# Side-chain substitutions in a minibinder against a Bacteroidota Hsp20 protein

The binder covers an exposed strand of its target, an Hsp20/alpha crystallin family protein from Bacteroidota, together with neighbouring arginine-bearing loops and part of the helical N-terminal region. It is a 65-residue minibinder whose first strand pairs with that target strand. All structures and outcomes here are computer predictions, and none comes from a binding measurement.

Target sequence: MSNSSQSDDMFQQLRDGFSELGKKVSGFMDDVFSGEGGDLRVATDIYLAPGEYIIQMELPGVQKGDVSIQIHDGILLVKGAKHRPEGAETFPYERQERRFGQFQRSFPLPVSVEMEGIKAKYDAGLLTIRFPRHADQEDDRSSEIHID

Starting binder sequence: SPGLPVITLDEFRALMRPLVRRGASYTLWFPDPEDDPEFVEVSIYAASGRRIFAARMRREEAARL

Every substitution is made in the binder and compared with the current lead, initially the starting design.

## 1. Glu34Asp and Ile52Trp

With Glu34Asp and Ile52Trp, the modelled interaction is essentially unchanged. The shorter Asp34 loses the loop's glutamate salt bridge to target Arg84. Trp52, in the third strand, keeps the contact with target Phe11, adds one with Ser7 and hydrogen-bonds to Asp8. Loss and gain may offset each other, and neither substitution is kept.

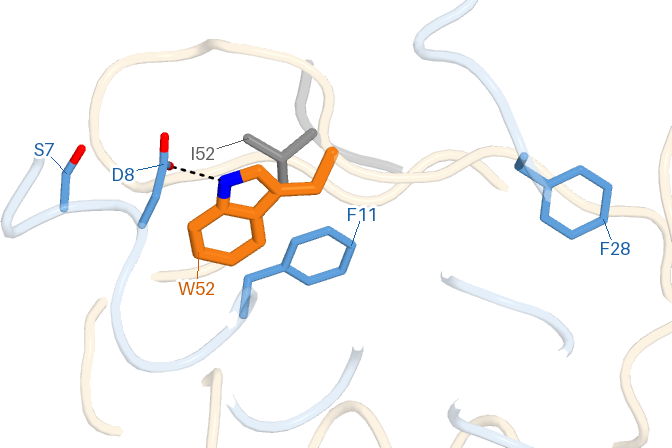
Ile52Trp near target Ser7, Asp8 and Phe11, with the old side chain gray, the new one orange and target residues blue. Here and below, any dashes link polar atoms that lie close in one sampled model; only those that persist from model to model count as bonds in the text.

## 2. Leu15Asp and Arg50Tyr

Leu15Asp and Arg50Tyr weaken the modelled interaction. In the binder's helix, Leu15 only grazes the target, whereas Asp15 hydrogen-bonds to the backbone of target Glu20 and Leu21. Loop position 50 makes little contact as either residue. The binder settles differently and loses hydrogen bonds to target Gly38 and Arg41, which may outweigh the new ones. The pair is dropped.

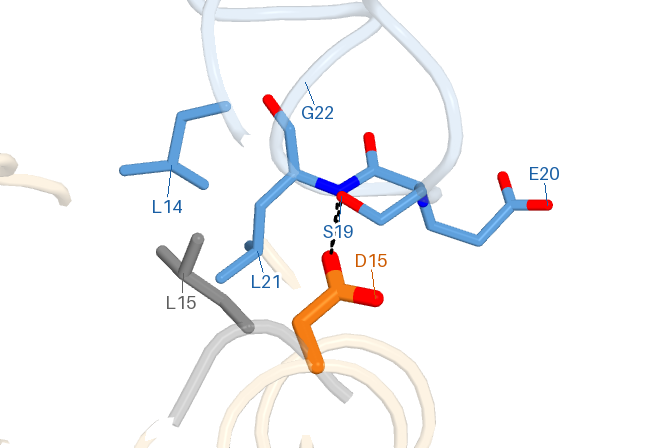
Leu15Asp beside target Ser19, Glu20 and Leu21.

## 3. Val6Thr and Glu41Asp

Val6Thr with Glu41Asp leaves the modelled interaction about level. Loop residue 6 bonds to target Lys24 through its backbone, which threonine preserves. In the second strand, Asp41 retains both the contact with target Leu40 and the salt bridge to Arg99. The starting design remains the current lead.

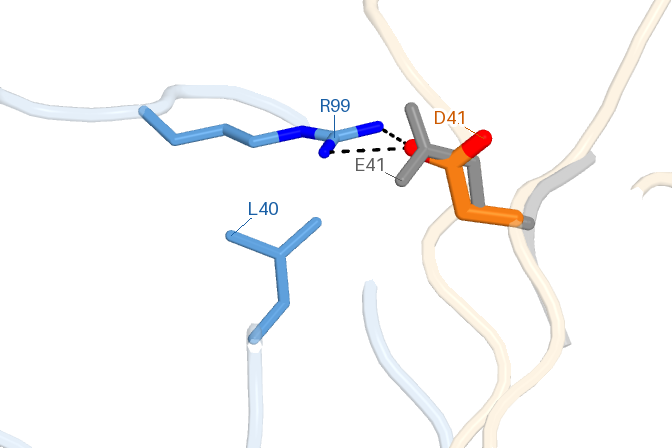
Glu41Asp with target Leu40 and Arg99.

## 4. Pro5Glu and Leu19Arg

The modelled interaction gets weaker with Pro5Glu and Leu19Arg. Loop position 5 has no lasting target contact before or after. Helical Leu19 rests against target Met10, a nonpolar pairing that the charged arginine does not reproduce, and binder Ile52 also leaves target Phe11. Reduced hydrophobic contact is a plausible cause, and both substitutions are discarded.

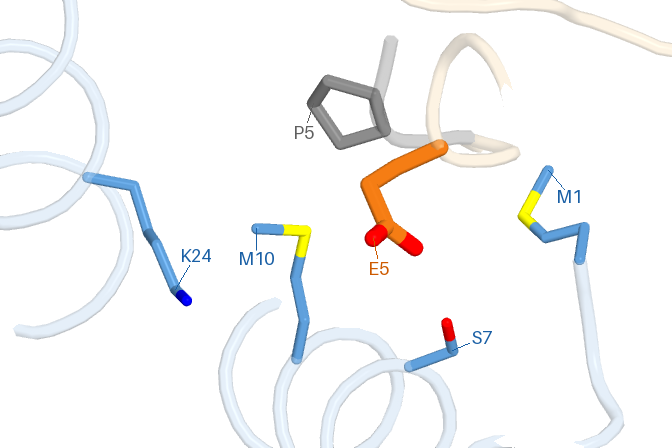
Pro5Glu with target Met1, Ser7, Met10 and Lys24.

## 5. Val20Ala and Phe30Trp

Combining Val20Ala and Phe30Trp gives a weaker modelled interaction. Helical Val20 lightly brushes target Ile75 and Pro108, while alanine reaches only Pro108. In the first strand, Trp30 keeps phenylalanine's backbone pairing with target Gln102 and its packing against Gln102 and Gln104. These small differences do not clearly explain the result. The current lead stands.

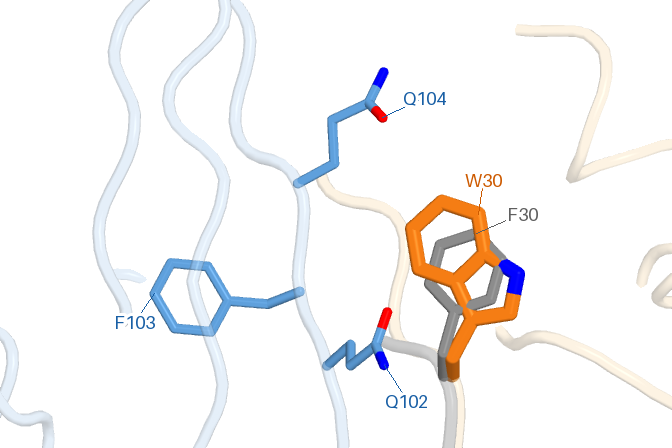
Phe30Trp over target Gln102, Phe103 and Gln104.

## 6. Val40Ala and Phe53Tyr

Val40Ala and Phe53Tyr make little difference to the modelled interaction. Position 40, in the second strand, stays out of steady contact. In the third strand, Tyr53 lies against target Val25 where phenylalanine lay against Phe28, exchanging one nonpolar partner for another. Neither is carried forward.

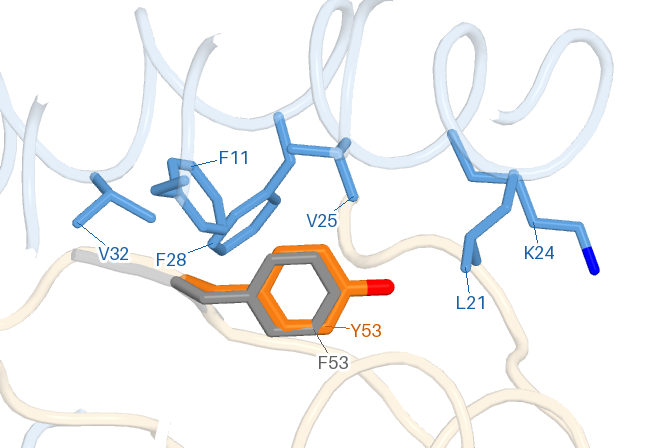
Phe53Tyr among target residues including Val25 and Phe28.

## 7. Leu28Ile and Arg51Leu

Leu28Ile and Arg51Leu strengthen the modelled interaction. Ile28 keeps the first strand's backbone pairing with target Gln104, though not leucine's packing against it. Loop residue Leu51 gives up arginine's hydrogen bond to target Gly38, stays against Asp39 and gains Phe28. Binder Tyr26 and Thr27 add hydrogen bonds to target Ser106 and Leu40, respectively.

Isoleucine's preference for strands and leucine's nonpolar contact could each contribute. This design becomes the current lead.

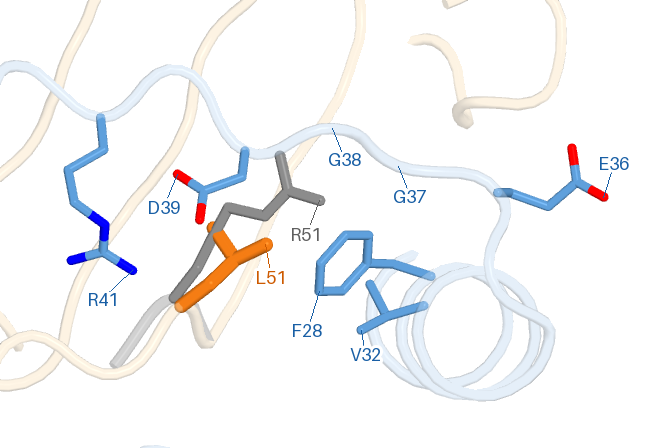
Arg51Leu near target Phe28, Gly38 and Asp39.

## 8. Glu11Gln and Ser43Glu

After Glu11Gln and Ser43Glu, the modelled interaction is stronger. Helical Gln11 trades a salt bridge with target Lys24 for contact with Leu21. In the second strand, Ser43 touches target Leu40 and hydrogen-bonds to the Gly38 backbone; the longer Glu43 lies against both and bonds to the Leu40 backbone. A closer fit to this loop may help, although the two effects are not separated. Both substitutions join the current lead.

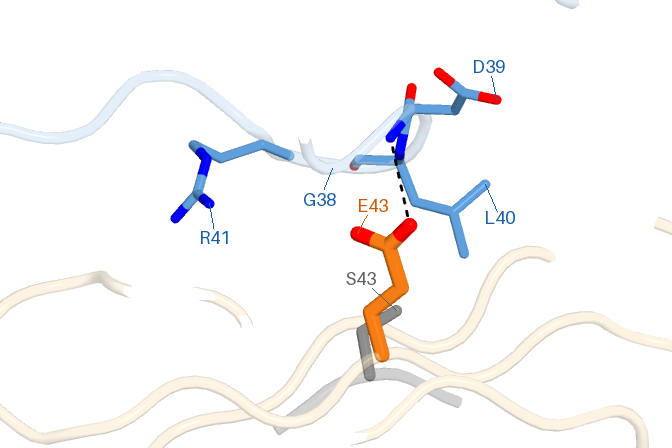
Ser43Glu against the target loop from Gly38 to Arg41.

## 9. Phe30Asn and Glu43His

Phe30Asn together with Glu43His makes the modelled interaction much weaker. Asn30 still pairs with target Gln102, but the small polar side chain no longer covers Gln104. His43 touches target Leu40 while losing the backbone hydrogen bond and the Gly38 contact. Loosening the strand and loop contacts at once probably accounts for the large drop, and the pair is rejected.

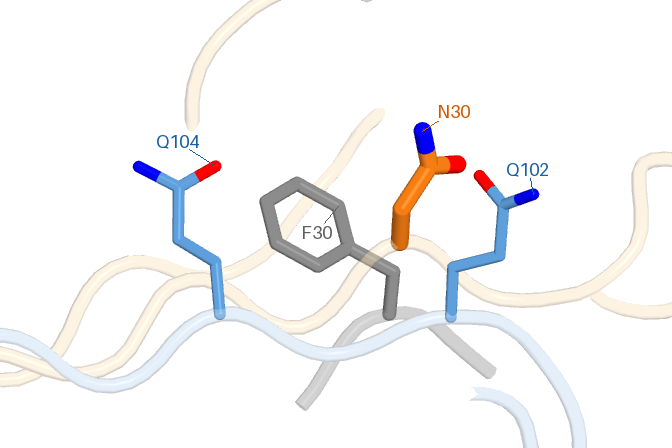
Phe30Asn with target Gln102 and Gln104.

## 10. Gln11Tyr and Tyr45Glu

A weaker modelled interaction follows Gln11Tyr and Tyr45Glu. Tyr11 touches target Leu21 as glutamine does. In the second strand, Glu45 replaces tyrosine's packing against target Arg41 and Arg105 with salt bridges to both. An aromatic ring may suit these arginines better than a carboxylate, which is costly to strip of water, but Tyr11 could share responsibility. Neither is retained.

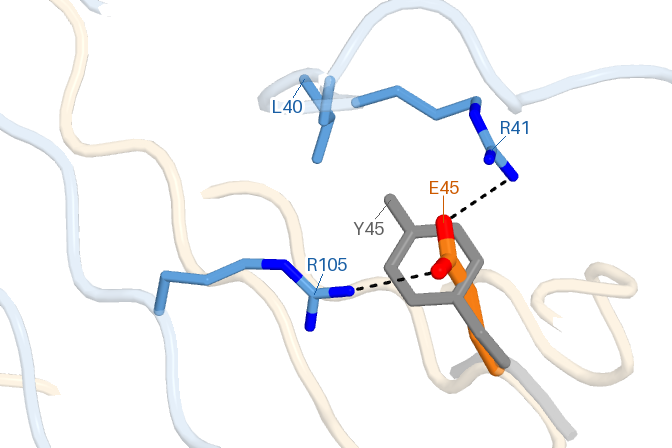
Tyr45Glu beside target Leu40, Arg41 and Arg105.

## 11. Tyr26Gly and Asp32Ser

With Tyr26Gly and Asp32Ser, the modelled interaction weakens sharply. Gly26 keeps its backbone pairing with target Ser106 but loses the ring that lay against it and the backbone bond to Arg105. Ser32 lacks aspartate's salt bridge to target Arg84 and only skims Phe100. The binder moves, and its Trp29 leaves target Leu40 and Lys82.

Flexible glycine and the missing charge plausibly loosen opposite ends of the paired strand. The current lead is unchanged.

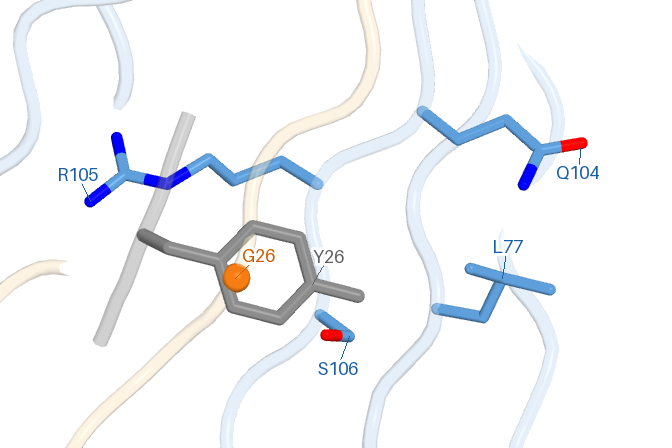
Tyr26Gly next to target Gln104, Arg105 and Ser106.

## 12. Trp29Phe and Phe30Trp

Trp29Phe and Phe30Trp yield a stronger modelled interaction. Phe29 stays against target Leu40, Arg99, Phe100 and Gly101 and gains Gln102, while giving up Lys82, Phe103 and tryptophan's hydrogen bond to Phe100. Trp30 now spans target Gln102, Phe103 and Gln104, and binder Asp32 forms a backbone hydrogen bond with target Phe100.

The smaller ring at 29 may let the strand pairing extend. Since Trp30 also appears in the weaker design of trial 5, it cannot be credited alone. Both substitutions enter the current lead.

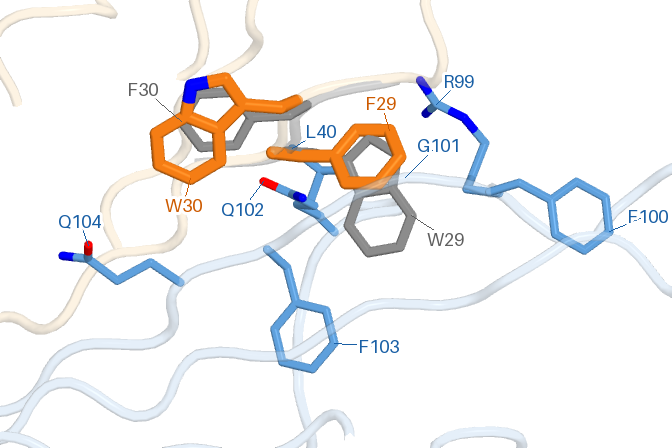
Trp29Phe and Phe30Trp against target Leu40 and the stretch from Arg99 to Gln104.

## 13. Leu15Val and Ala46Leu

The modelled interaction holds roughly steady with Leu15Val and Ala46Leu. Val15 keeps target Phe18 and exchanges Gly17 for Leu14. Loop residue Leu46 reaches target Met10, where alanine has no steady partner. The extra nonpolar contact brings no evident benefit, so the pair is set aside.

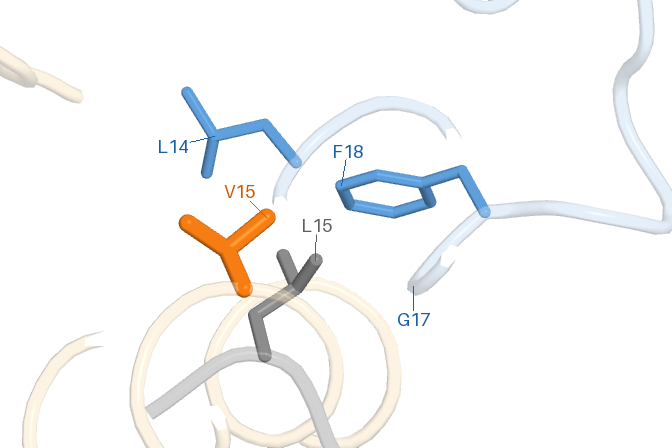
Leu15Val facing target Leu14, Gly17 and Phe18.

## 14. Ile28Leu and Phe29Trp

Ile28Leu and Phe29Trp, both returns to starting residues, weaken the modelled interaction. Leu28 keeps its backbone bond to target Gln104 but loses the packing that Ile28 makes in the current lead. Trp29 recovers target Lys82, Phe103 and its hydrogen bond to Phe100, while binder Asp32 loses its backbone pairing with Phe100. This fits the idea that the larger ring hinders strand pairing, though Leu28 may contribute. Ile28 and Phe29 stay.

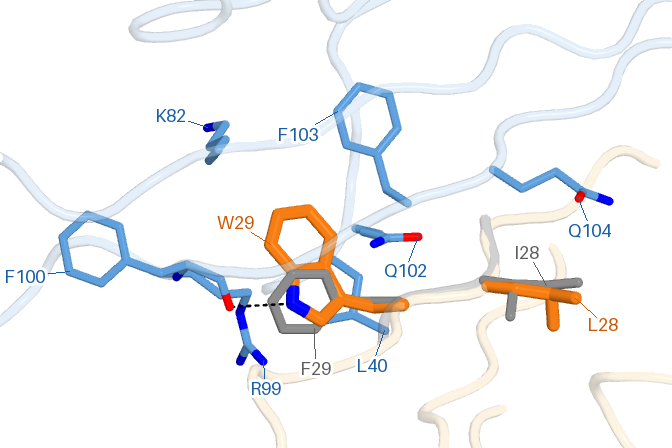
Ile28Leu and Phe29Trp with target Leu40, Lys82, Phe100 and Gln104.

## 15. Arg22Tyr and Ala46Trp

Introducing Arg22Tyr and Ala46Trp leaves the modelled interaction weaker. Neither original residue has a steady target contact in the current lead. Helical Tyr22 meets target Met10 and hydrogen-bonds to Gln13, while Trp46 lies against Met10 and Phe11. These added contacts do not explain the decline, and the substitutions are not adopted.

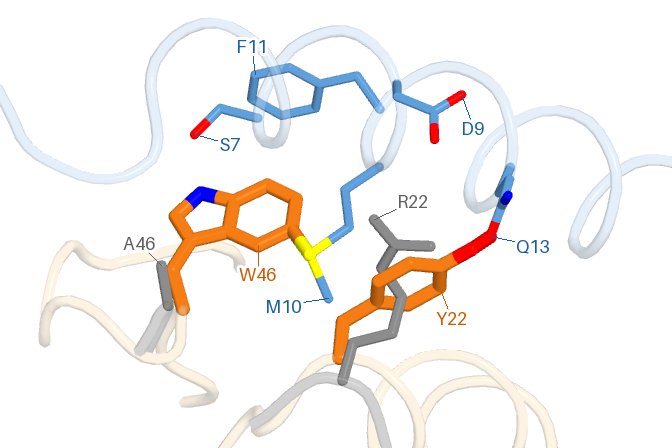
Arg22Tyr and Ala46Trp near target Met10, Phe11 and Gln13.

## 16. Ser1Asp and Glu41Asp

Ser1Asp paired with Glu41Asp weakens the modelled interaction. The terminal serine hydrogen-bonds to target Glu36, whereas aspartate loses contact, perhaps through repulsion between like charges. Asp41 keeps the salt bridge to target Arg99. Its tolerance in trial 3 makes Asp1 the likelier cause, although the surrounding design differs. The current lead is retained.

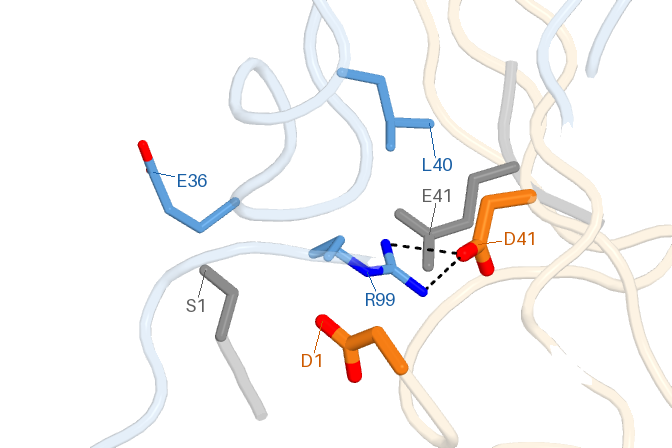
Ser1Asp and Glu41Asp with target Glu36, Leu40 and Arg99.

## 17. Pro5Ile and Thr27Asp

Under Pro5Ile and Thr27Asp, the modelled interaction becomes far weaker. Ile5 reaches target Phe28, where proline has no steady contact. Asp27 keeps threonine's contact with target Leu40 and forms a salt bridge to Arg105, but binder Tyr26 and Tyr45 both lose their hold on that arginine. Aspartate, a poor strand former, may draw Arg105 away from these partners; losing proline's rigidity could also matter. Neither substitution is kept.

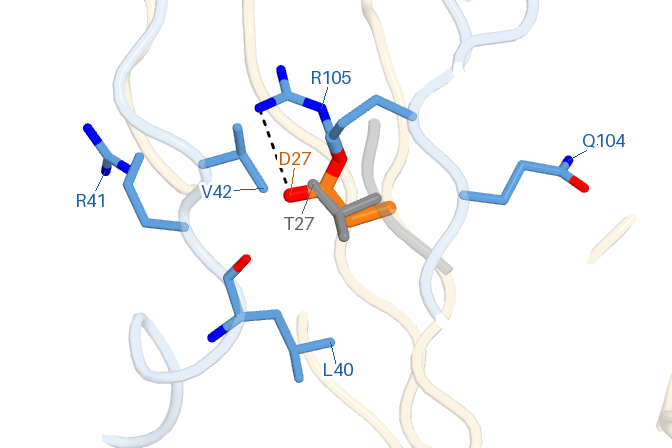
Thr27Asp near target Leu40, Arg41 and Arg105.

## The final design

The best design comes from trial 12 and carries Glu11Gln, Leu28Ile, Trp29Phe, Phe30Trp, Ser43Glu and Arg51Leu. Its modelled interaction is far stronger than that of the starting design, and its interface is predicted with confidence.

Final binder sequence: SPGLPVITLDQFRALMRPLVRRGASYTIFWPDPEDDPEFVEVEIYAASGRLIFAARMRREEAARL

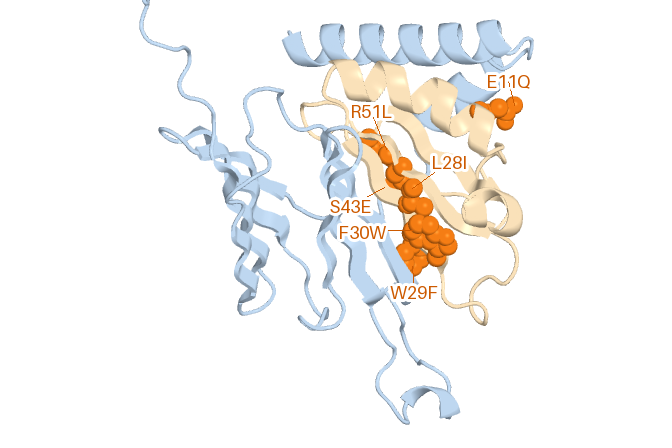
The final complex, with the target pale blue, the binder pale orange and side chains that differ from the start as orange spheres.

## What the predictions favor

The predictions favor a binder strand paired along target Gln102 to Ser106, with Asp32 extending the pairing to target Phe100. On the binder, the preferred set is Tyr26 against target Ser106, β-branched Thr27 and Ile28, Phe29 against target Leu40 and Arg99 to Gln102, and Trp30 across target Gln102 to Gln104.

Around this core, acidic binder residues 32, 34 and 35 meet target Arg84, and acidic residue 41 meets Arg99. Binder Glu43 bonds to the backbone of target Gly38 and Leu40, aromatic Tyr45 covers target Arg41 and Arg105, and nonpolar Leu51 lies by target Gly37.

Because substitutions come in pairs, individual assignments remain tentative. The predictions argue against replacing the aromatics at binder positions 26 and 30 with small residues, removing the charge at 32, or placing acids at 1, 27 or 45. Extra bulk aimed at the target's N-terminal region brings no predicted gain, and neither do new salt bridges that displace existing packing.